# Refining a nanobody against the PI3Kα adaptor-binding domain

The starting design is a 117-residue nanobody that sits on the adaptor-binding domain (ABD) of the human PI3K catalytic subunit alpha, using all three CDR loops and part of its framework.

Target: MPPRILVECLLPNGMIVTLECLREATLITIKHELFKEARKYPLHQLLQDESSYIFVSVTQEAEREEFFDETRRLCDLRLFQPFLKVIEPV

Starting nanobody: EVQLVESGGGLVQPGGSLTLSCAASGFTFSDYIMAWYRQAPGKKRELVAYIYSNGKARYMKSVKGRFTISRDNAKNSVYLQMNSLRAEDTAVYYCAAIEYGSNLLYWGQGTLVTVSS

Structure prediction before any mutation:
Amino acid sequence: MPPRILVECLLPNGMIVTLECLREATLITIKHELFKEARKYPLHQLLQDESSYIFVSVTQEAEREEFFDETRRLCDLRLFQPFLKVIEPV
Amino acid sequence: EVQLVESGGGLVQPGGSLTLSCAASGFTFSDYIMAWYRQAPGKKRELVAYIYSNGKARYMKSVKGRFTISRDNAKNSVYLQMNSLRAEDTAVYYCAAIEYGSNLLYWGQGTLVTVSS
Repeated sequence: MPPRILVECLLPNGMIVTLECLREATLITIKHELFKEARKYPLHQLLQDESSYIFVSVTQEAEREEFFDETRRLCDLRLFQPFLKVIEPV
Repeated sequence: EVQLVESGGGLVQPGGSLTLSCAASGFTFSDYIMAWYRQAPGKKRELVAYIYSNGKARYMKSVKGRFTISRDNAKNSVYLQMNSLRAEDTAVYYCAAIEYGSNLLYWGQGTLVTVSS
């Protein structure tokens, strides 16, 4: 199993960013790196602070899950595909 | 040396309230997300609530509306106000510190909360 995984991240401003993440990386870490990468582009100005957002994805059970526990590790999420969407939770 | 010391646990009746405190030392408190976890007998330790250094808080579904996490960055302290307590809230509660951009997580020793008639 590779130590790093390519993860495609969709931001609410329309940006799509691919990150190379450690399989053991927490969602907090991935989100932090995502927003650091996004700051390289003018569209980042449409984004709130990273604390305003969580990730959502589809699990291997084909269920949409909003990851409120951001301390979970990428490898433990059981994602259908390595894809994370950034949302502002209600 | 990182230290997290919880206090305020005890025995309380259903519907009651309790405030937990956690005093932190050994790190720059404002660089960390602070969290409360709990572990009931025979269960995995589970996240309860967490709070960013800027004060933004999030709650797991089981406690949202009943518990409030807060922090005082000047006192290096985090709190959990627990209201409308239920028997299923009985657990050892742990304070945790989570470094931004890191997988590092530091734990306290825990404080027991028992909700019983």

Numbering is sequential along each chain, not by an antibody scheme. In CDR2, Tyr50, Tyr52 and Arg58 converge on target Glu70. Nanobody Ile33 and Ile98 rest against target Ile28, CDR3 hydrogen-bonds around target Thr29, and the framework meets the target's Phe68–Thr71 loop.

All structures and binding effects here are computed, not measured, and may be mistaken.

## 1. Tyr52Ile/Ile98Thr/Gly101Thr/Asn103Leu

Would ordering this variant give a better binder than the starting design?

No, a far worse one is predicted, with no reliable pose. Isoleucine cannot make Tyr52's hydrogen bonds to target Lys31 and Glu70, nor leucine those of Asn103. Either loss may contribute. The starting design remains the incumbent, the best so far.

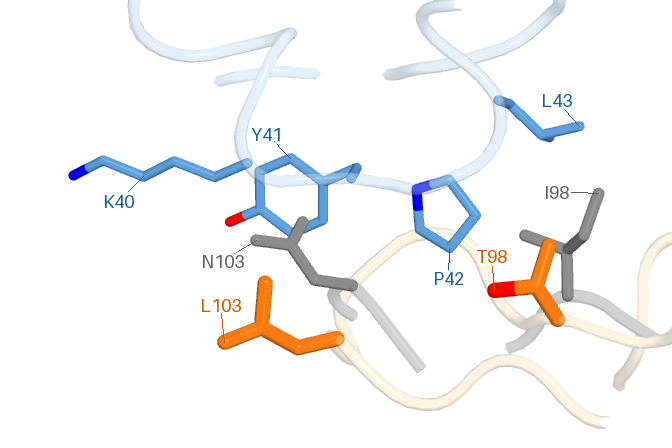
Asn103Leu and Ile98Thr near target Lys40 to Leu43, with the old binder overlaid on the new pose (old side chains gray, new orange, target blue). Each close-up shows one of several predicted models, with close polar atoms joined by dashes; the text goes by what most predictions agree on, which may be fewer bonds.

## 2. Lys56Arg/Gly101Glu

Would one expect this variant to bind less well than the incumbent?

No, far better binding is predicted. Arg56 keeps lysine's contact with target Ser51 and adds packing and a hydrogen bond to neighboring Ser52. Where Gly101 only grazes the target helix, glutamate lies against its His32 and forms a salt bridge with its Lys36. The nanobody's Tyr100 backbone also bonds to target Thr29. Greater reach plausibly helps, though neither replacement is tested alone. Both carry forward.

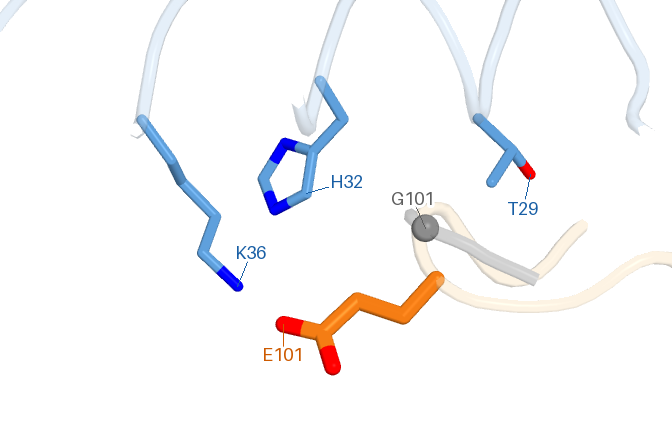
Gly101Glu with target Thr29, His32 and Lys36.

## 3. Tyr100Lys/Asn103Asp

What does this CDR3 pair do to predicted affinity?

Nothing meaningful; predicted affinity holds steady. Lys100 adds packing on target Ile28, and Asp103 trades a bond to target Glu24 for bonds to target Thr26 and Thr29. The nanobody loses its Glu101 salt bridge and Ser102 backbone bond, perhaps offsetting those gains. The incumbent stays.

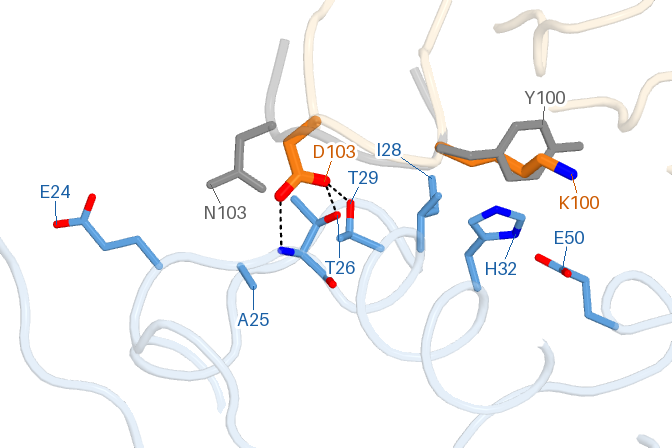
Tyr100Lys/Asn103Asp with target Thr26, Ile28, Thr29 and His32.

## 4. Arg56Asn/Glu101His

What would you expect these replacements to do to binding strength, if anything?

Probably nothing, by the prediction, so neither is kept. Asn56 hydrogen-bonds to target Ser51 instead of Ser52, while His101 only skims the helix. The salt bridges to target Lys36 and Glu70 both disappear, so the contacts do not readily explain the tie.

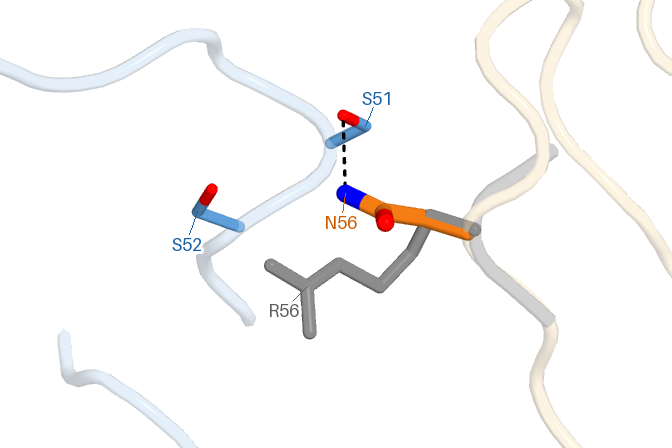
Arg56Asn with target Ser51 and Ser52.

## 5. Ile33Met/Arg58His

What happens to binding when the nanobody carries this pair?

Predicted binding deteriorates sharply, and no dependable pose emerges. Shorter and mostly neutral, histidine is unlikely to reproduce Arg58's salt bridge to target Glu70, though Met33 might also disturb packing on target Ile28. Both are dropped.

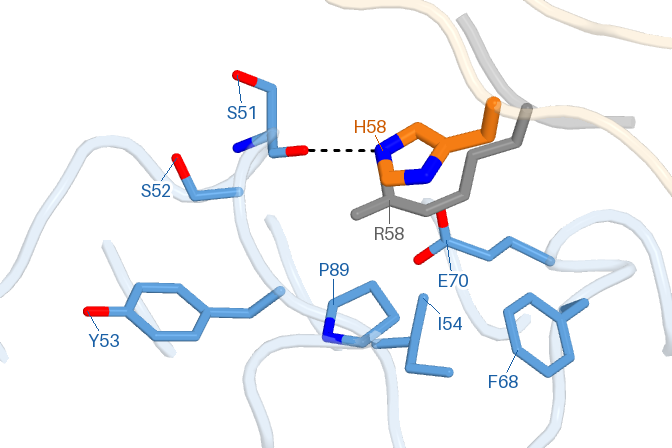
Arg58His with target Ser51, Ile54 and Glu70.

## 6. Arg56His/Ile98Trp/Glu99Gln/Tyr100His

Would ordering this variant give a better binder than the incumbent?

No, it is predicted to be far worse and is set aside. Bulky tryptophan may not fit where Ile98 meets target Ile28, but four replacements and an uncertain pose leave the cause open.

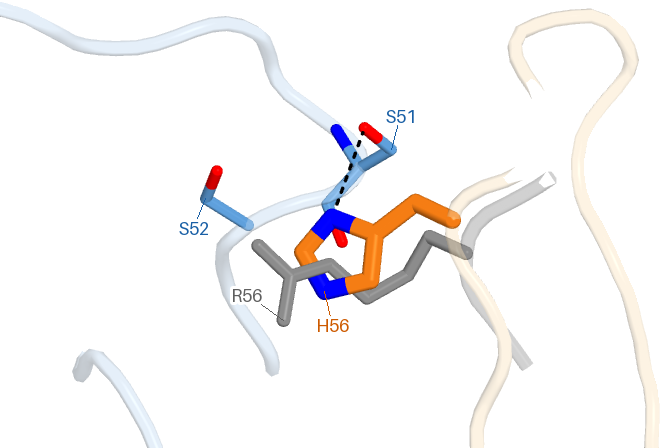
Arg56His with target Ser51 and Ser52.

## 7. Ile33Val/Arg58Phe/Ile98Tyr/Glu101Leu

Is this combination expected to bind the target less well than the incumbent?

Yes, predicted binding is much weaker, without a trustworthy pose. The charges that pair with target Glu70 and Lys36 are removed, and both isoleucines touching target Ile28 change. Any of these could matter. The incumbent stands.

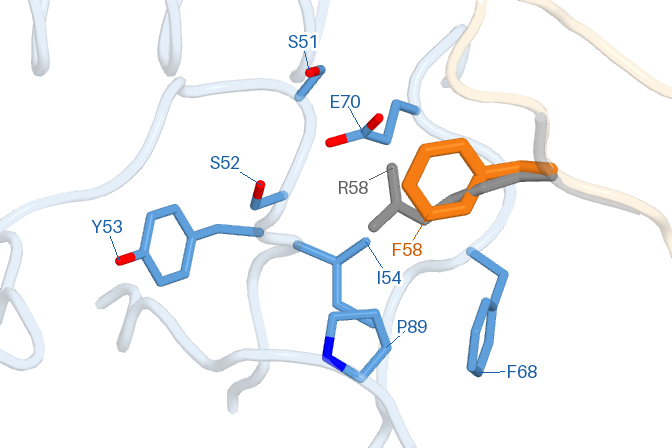
Arg58Phe with target Ile54, Phe68 and Glu70.

## 8. Ser30Ile/Asp31Asn/Tyr100Pro/Asn103Asp

What do these replacements do to modelled affinity?

Computed affinity stays about the same, so the incumbent remains. Pro100 adds contact with target Ile28, and Asp103 engages target Thr26 and Thr29. Possibly cancelling this, nanobody Arg56 and Ser102 lose hydrogen bonds and Glu101 its salt bridge. CDR1 positions 30 and 31 make no lasting contact before or after.

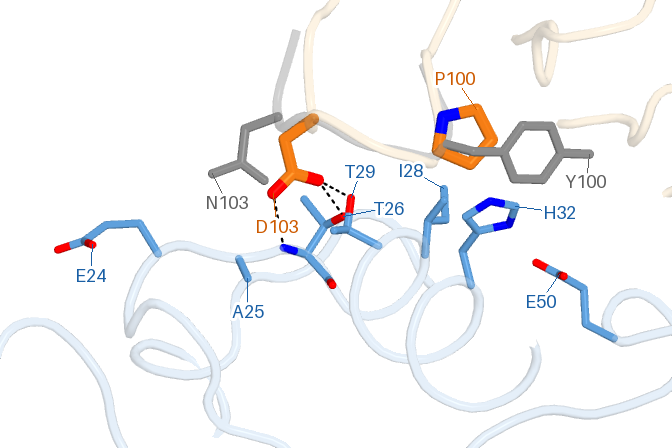
Asn103Asp and Tyr100Pro with target Thr26, Ile28, Thr29 and His32.

## 9. Asp31Asn/Tyr100Pro/Asn103Asp/Leu105Gln

How would you expect this set to affect binding strength, if at all?

It is expected to strengthen binding slightly, and becomes the incumbent. Pro100 again reaches target Ile28 and nanobody Leu47 meets target Thr71, but now Glu101 keeps its salt bridge, which may help. Asp103 loses asparagine's bonds to the target backbone, while Asn31 and Gln105 have no steady contact. No single replacement can take the credit.

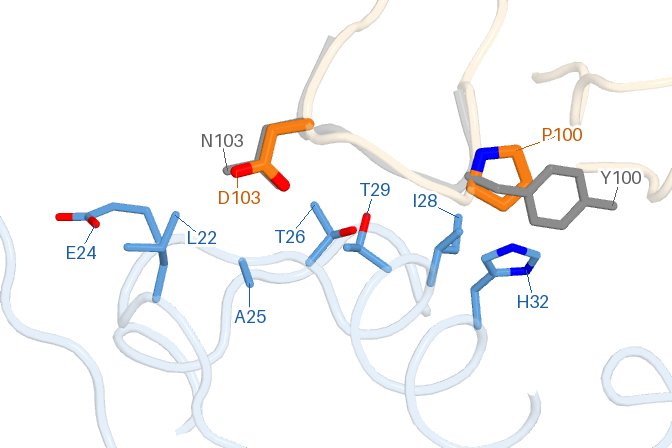
Asn103Asp and Tyr100Pro with target Glu24, Thr26, Ile28 and His32.

## 10. Arg56Lys/Pro100Tyr/Glu101Gly/Asp103Asn

What happens to binding when these starting residues return?

Modelled binding deteriorates, so the incumbent holds. Asn103 regains hydrogen bonds, but Lys56 gives up target Ser52, Tyr100 loses target Ile28 and Thr29, and Gly101 cannot reach target Lys36. Those losses apparently outweigh the gains.

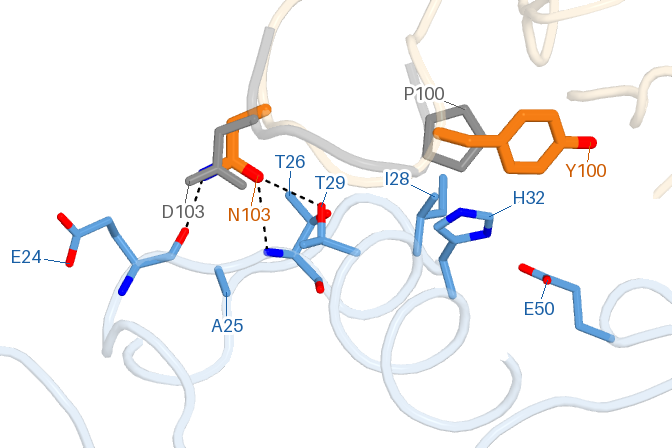
Asp103Asn and Pro100Tyr with target Glu24, Thr26, Ile28 and Thr29.

## 11. Pro100Ser/Glu101Asp

Would ordering this pair yield a better binder?

No, a worse one is predicted, and neither replacement is kept. Ser100 retains the backbone bond to target Thr29 but loses Ile28 beside it. Aspartate has glutamate's charge yet neither packs on target His32 nor pairs with target Lys36, plausibly because it is one carbon shorter.

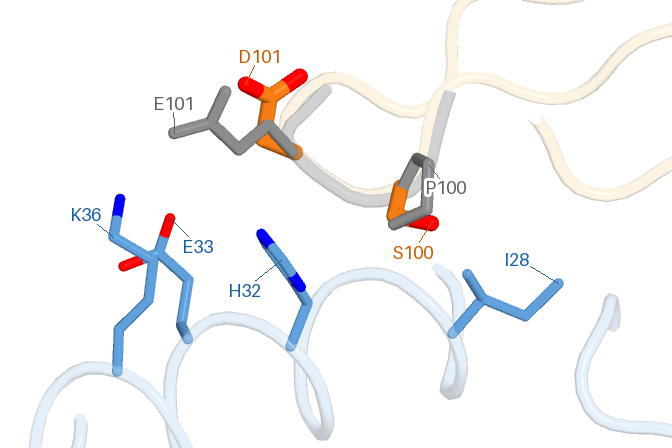
Pro100Ser/Glu101Asp with target Ile28, His32, Glu33 and Lys36.

## 12. Pro100Leu/Glu101Tyr

Would one expect this variant to bind less well than the incumbent?

Yes, it is predicted to bind far more weakly. Leu100 lacks proline's packing on target Ile28 and His32, suggesting that hydrophobicity alone is insufficient. Tyr101 still touches target His32 but forms no salt bridge. New contacts elsewhere apparently fail to compensate, and the pair is discarded.

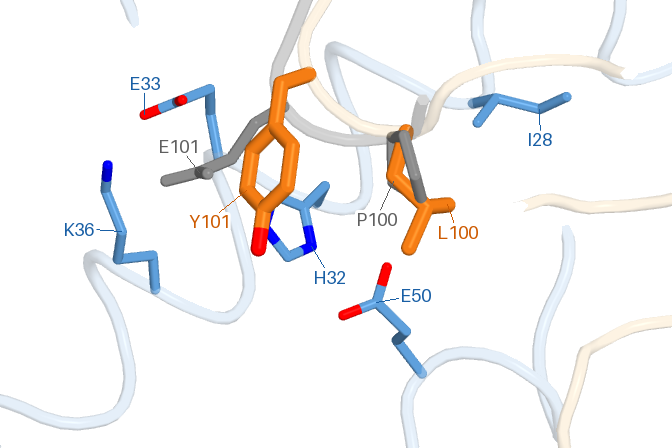
Pro100Leu/Glu101Tyr with target Ile28, His32 and Lys36.

## 13. Tyr50His/Glu101Tyr

What does this pair do to computed affinity for the target?

It lowers predicted affinity greatly, leaving no convincing pose. Histidine may be too short to make Tyr50's bonds to the target's Glu70 and Phe68 backbone, but Tyr101, shared with variant 12, could also be responsible. The incumbent stays.

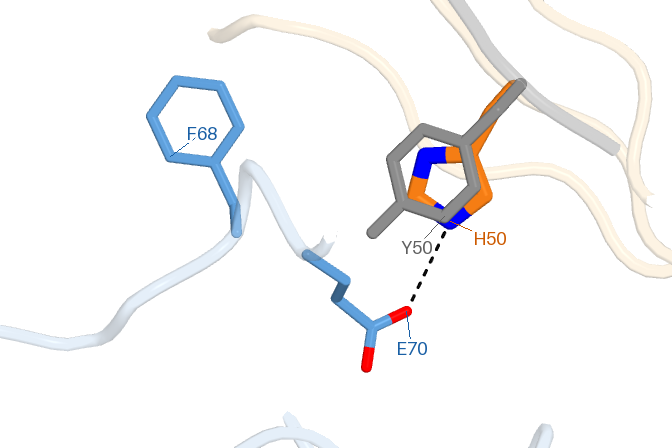
Tyr50His with target Phe68 and Glu70.

## 14. Tyr52Gln/Pro100Tyr

What change in binding strength, if any, would you expect here?

A large weakening is expected, with an unreliable pose, so neither carries forward. Earlier incumbents accommodate Tyr100, which casts suspicion, without proof, on losing Tyr52's packing on target Ser51 and its bonds to target Lys31 and Glu70.

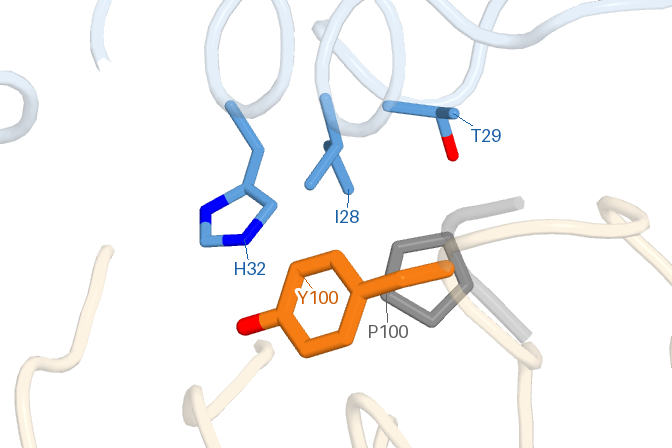
Pro100Tyr with target Ile28, Thr29 and His32, the old binder overlaid on the new pose.

## 15. Ser30Ile/Ile33Val

What happens to binding with these CDR1 replacements?

Predicted binding improves, making this the incumbent. Val33 preserves the contact with target Ile28, while position 30 still has no steady partner. Nanobody Tyr37 and Ile98 gain packing on target Thr71, and Glu101 hydrogen-bonds to target His32. The smaller valine may let the surfaces settle together, though its effect is not isolated.

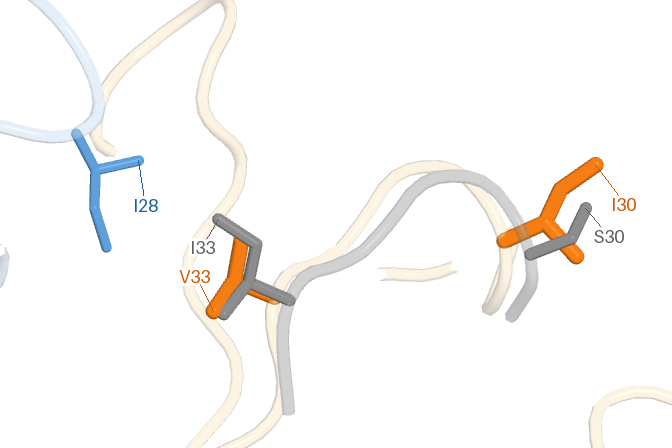
Ile33Val and Ser30Ile with target Ile28.

## 16. Asn31Arg/Tyr32Phe

Would ordering this variant improve on the incumbent?

No, an equivalent binder is predicted, and the incumbent stays. Neither CDR1 position steadily touches the target before or after, which probably explains the tie. Nanobody Glu101 moves near the like-charged target Glu33 without evident cost.

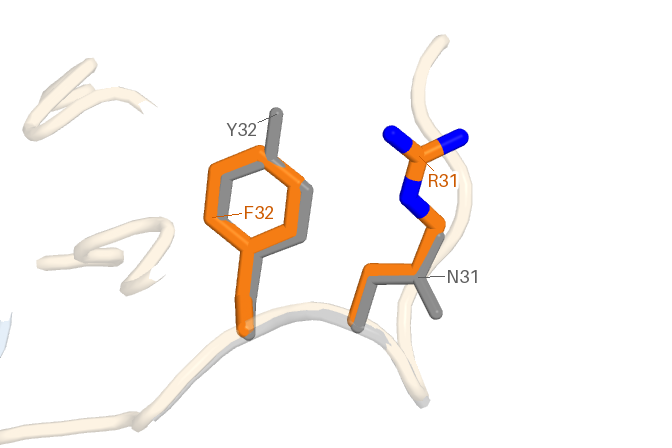
Asn31Arg/Tyr32Phe, with no target residue close enough to draw.

## The resulting design and what the target favors

The overall best is variant 15, predicted to bind far better than the start and modelled with a confident interface. It carries Ser30Ile/Asp31Asn/Ile33Val/Lys56Arg/Tyr100Pro/Gly101Glu/Asn103Asp/Leu105Gln.

Final nanobody: EVQLVESGGGLVQPGGSLTLSCAASGFTFINYVMAWYRQAPGKKRELVAYIYSNGRARYMKSVKGRFTISRDNAKNSVYLQMNSLRAEDTAVYYCAAIEPESDLQYWGQGTLVTVSS

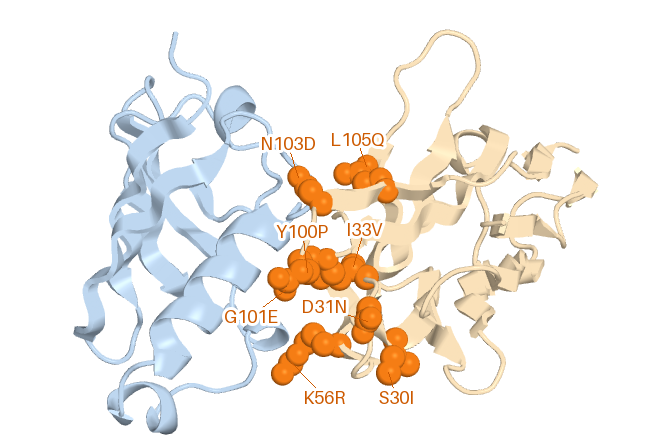
The final complex, target pale blue and nanobody pale orange, with side chains that differ from the start as orange spheres.

The predictions favor hydrogen-bonding aromatics and a long positive side chain around target Glu70, supplied by nanobody Tyr50, Tyr52 and Arg58. A hydrogen-bonding residue at nanobody position 56 suits target Ser51 and Ser52, while framework Tyr37, Leu47 and Met60 cover target Asp69 and Thr71.

Against target Ile28, they favor compact nonpolar side chains: Val33, Ile98 and Pro100. Nanobody Glu101 suits target His32 and Lys36, although some variants tie without its salt bridge. Either Asn or Asp at position 103 can bond around target Thr26 and Thr29.

They disfavor variants that replace nanobody Tyr50, Tyr52, Arg58 or Ile98, or exchange Pro100 and Glu101 together. Because every variant combines replacements, these preferences for individual positions remain inferences.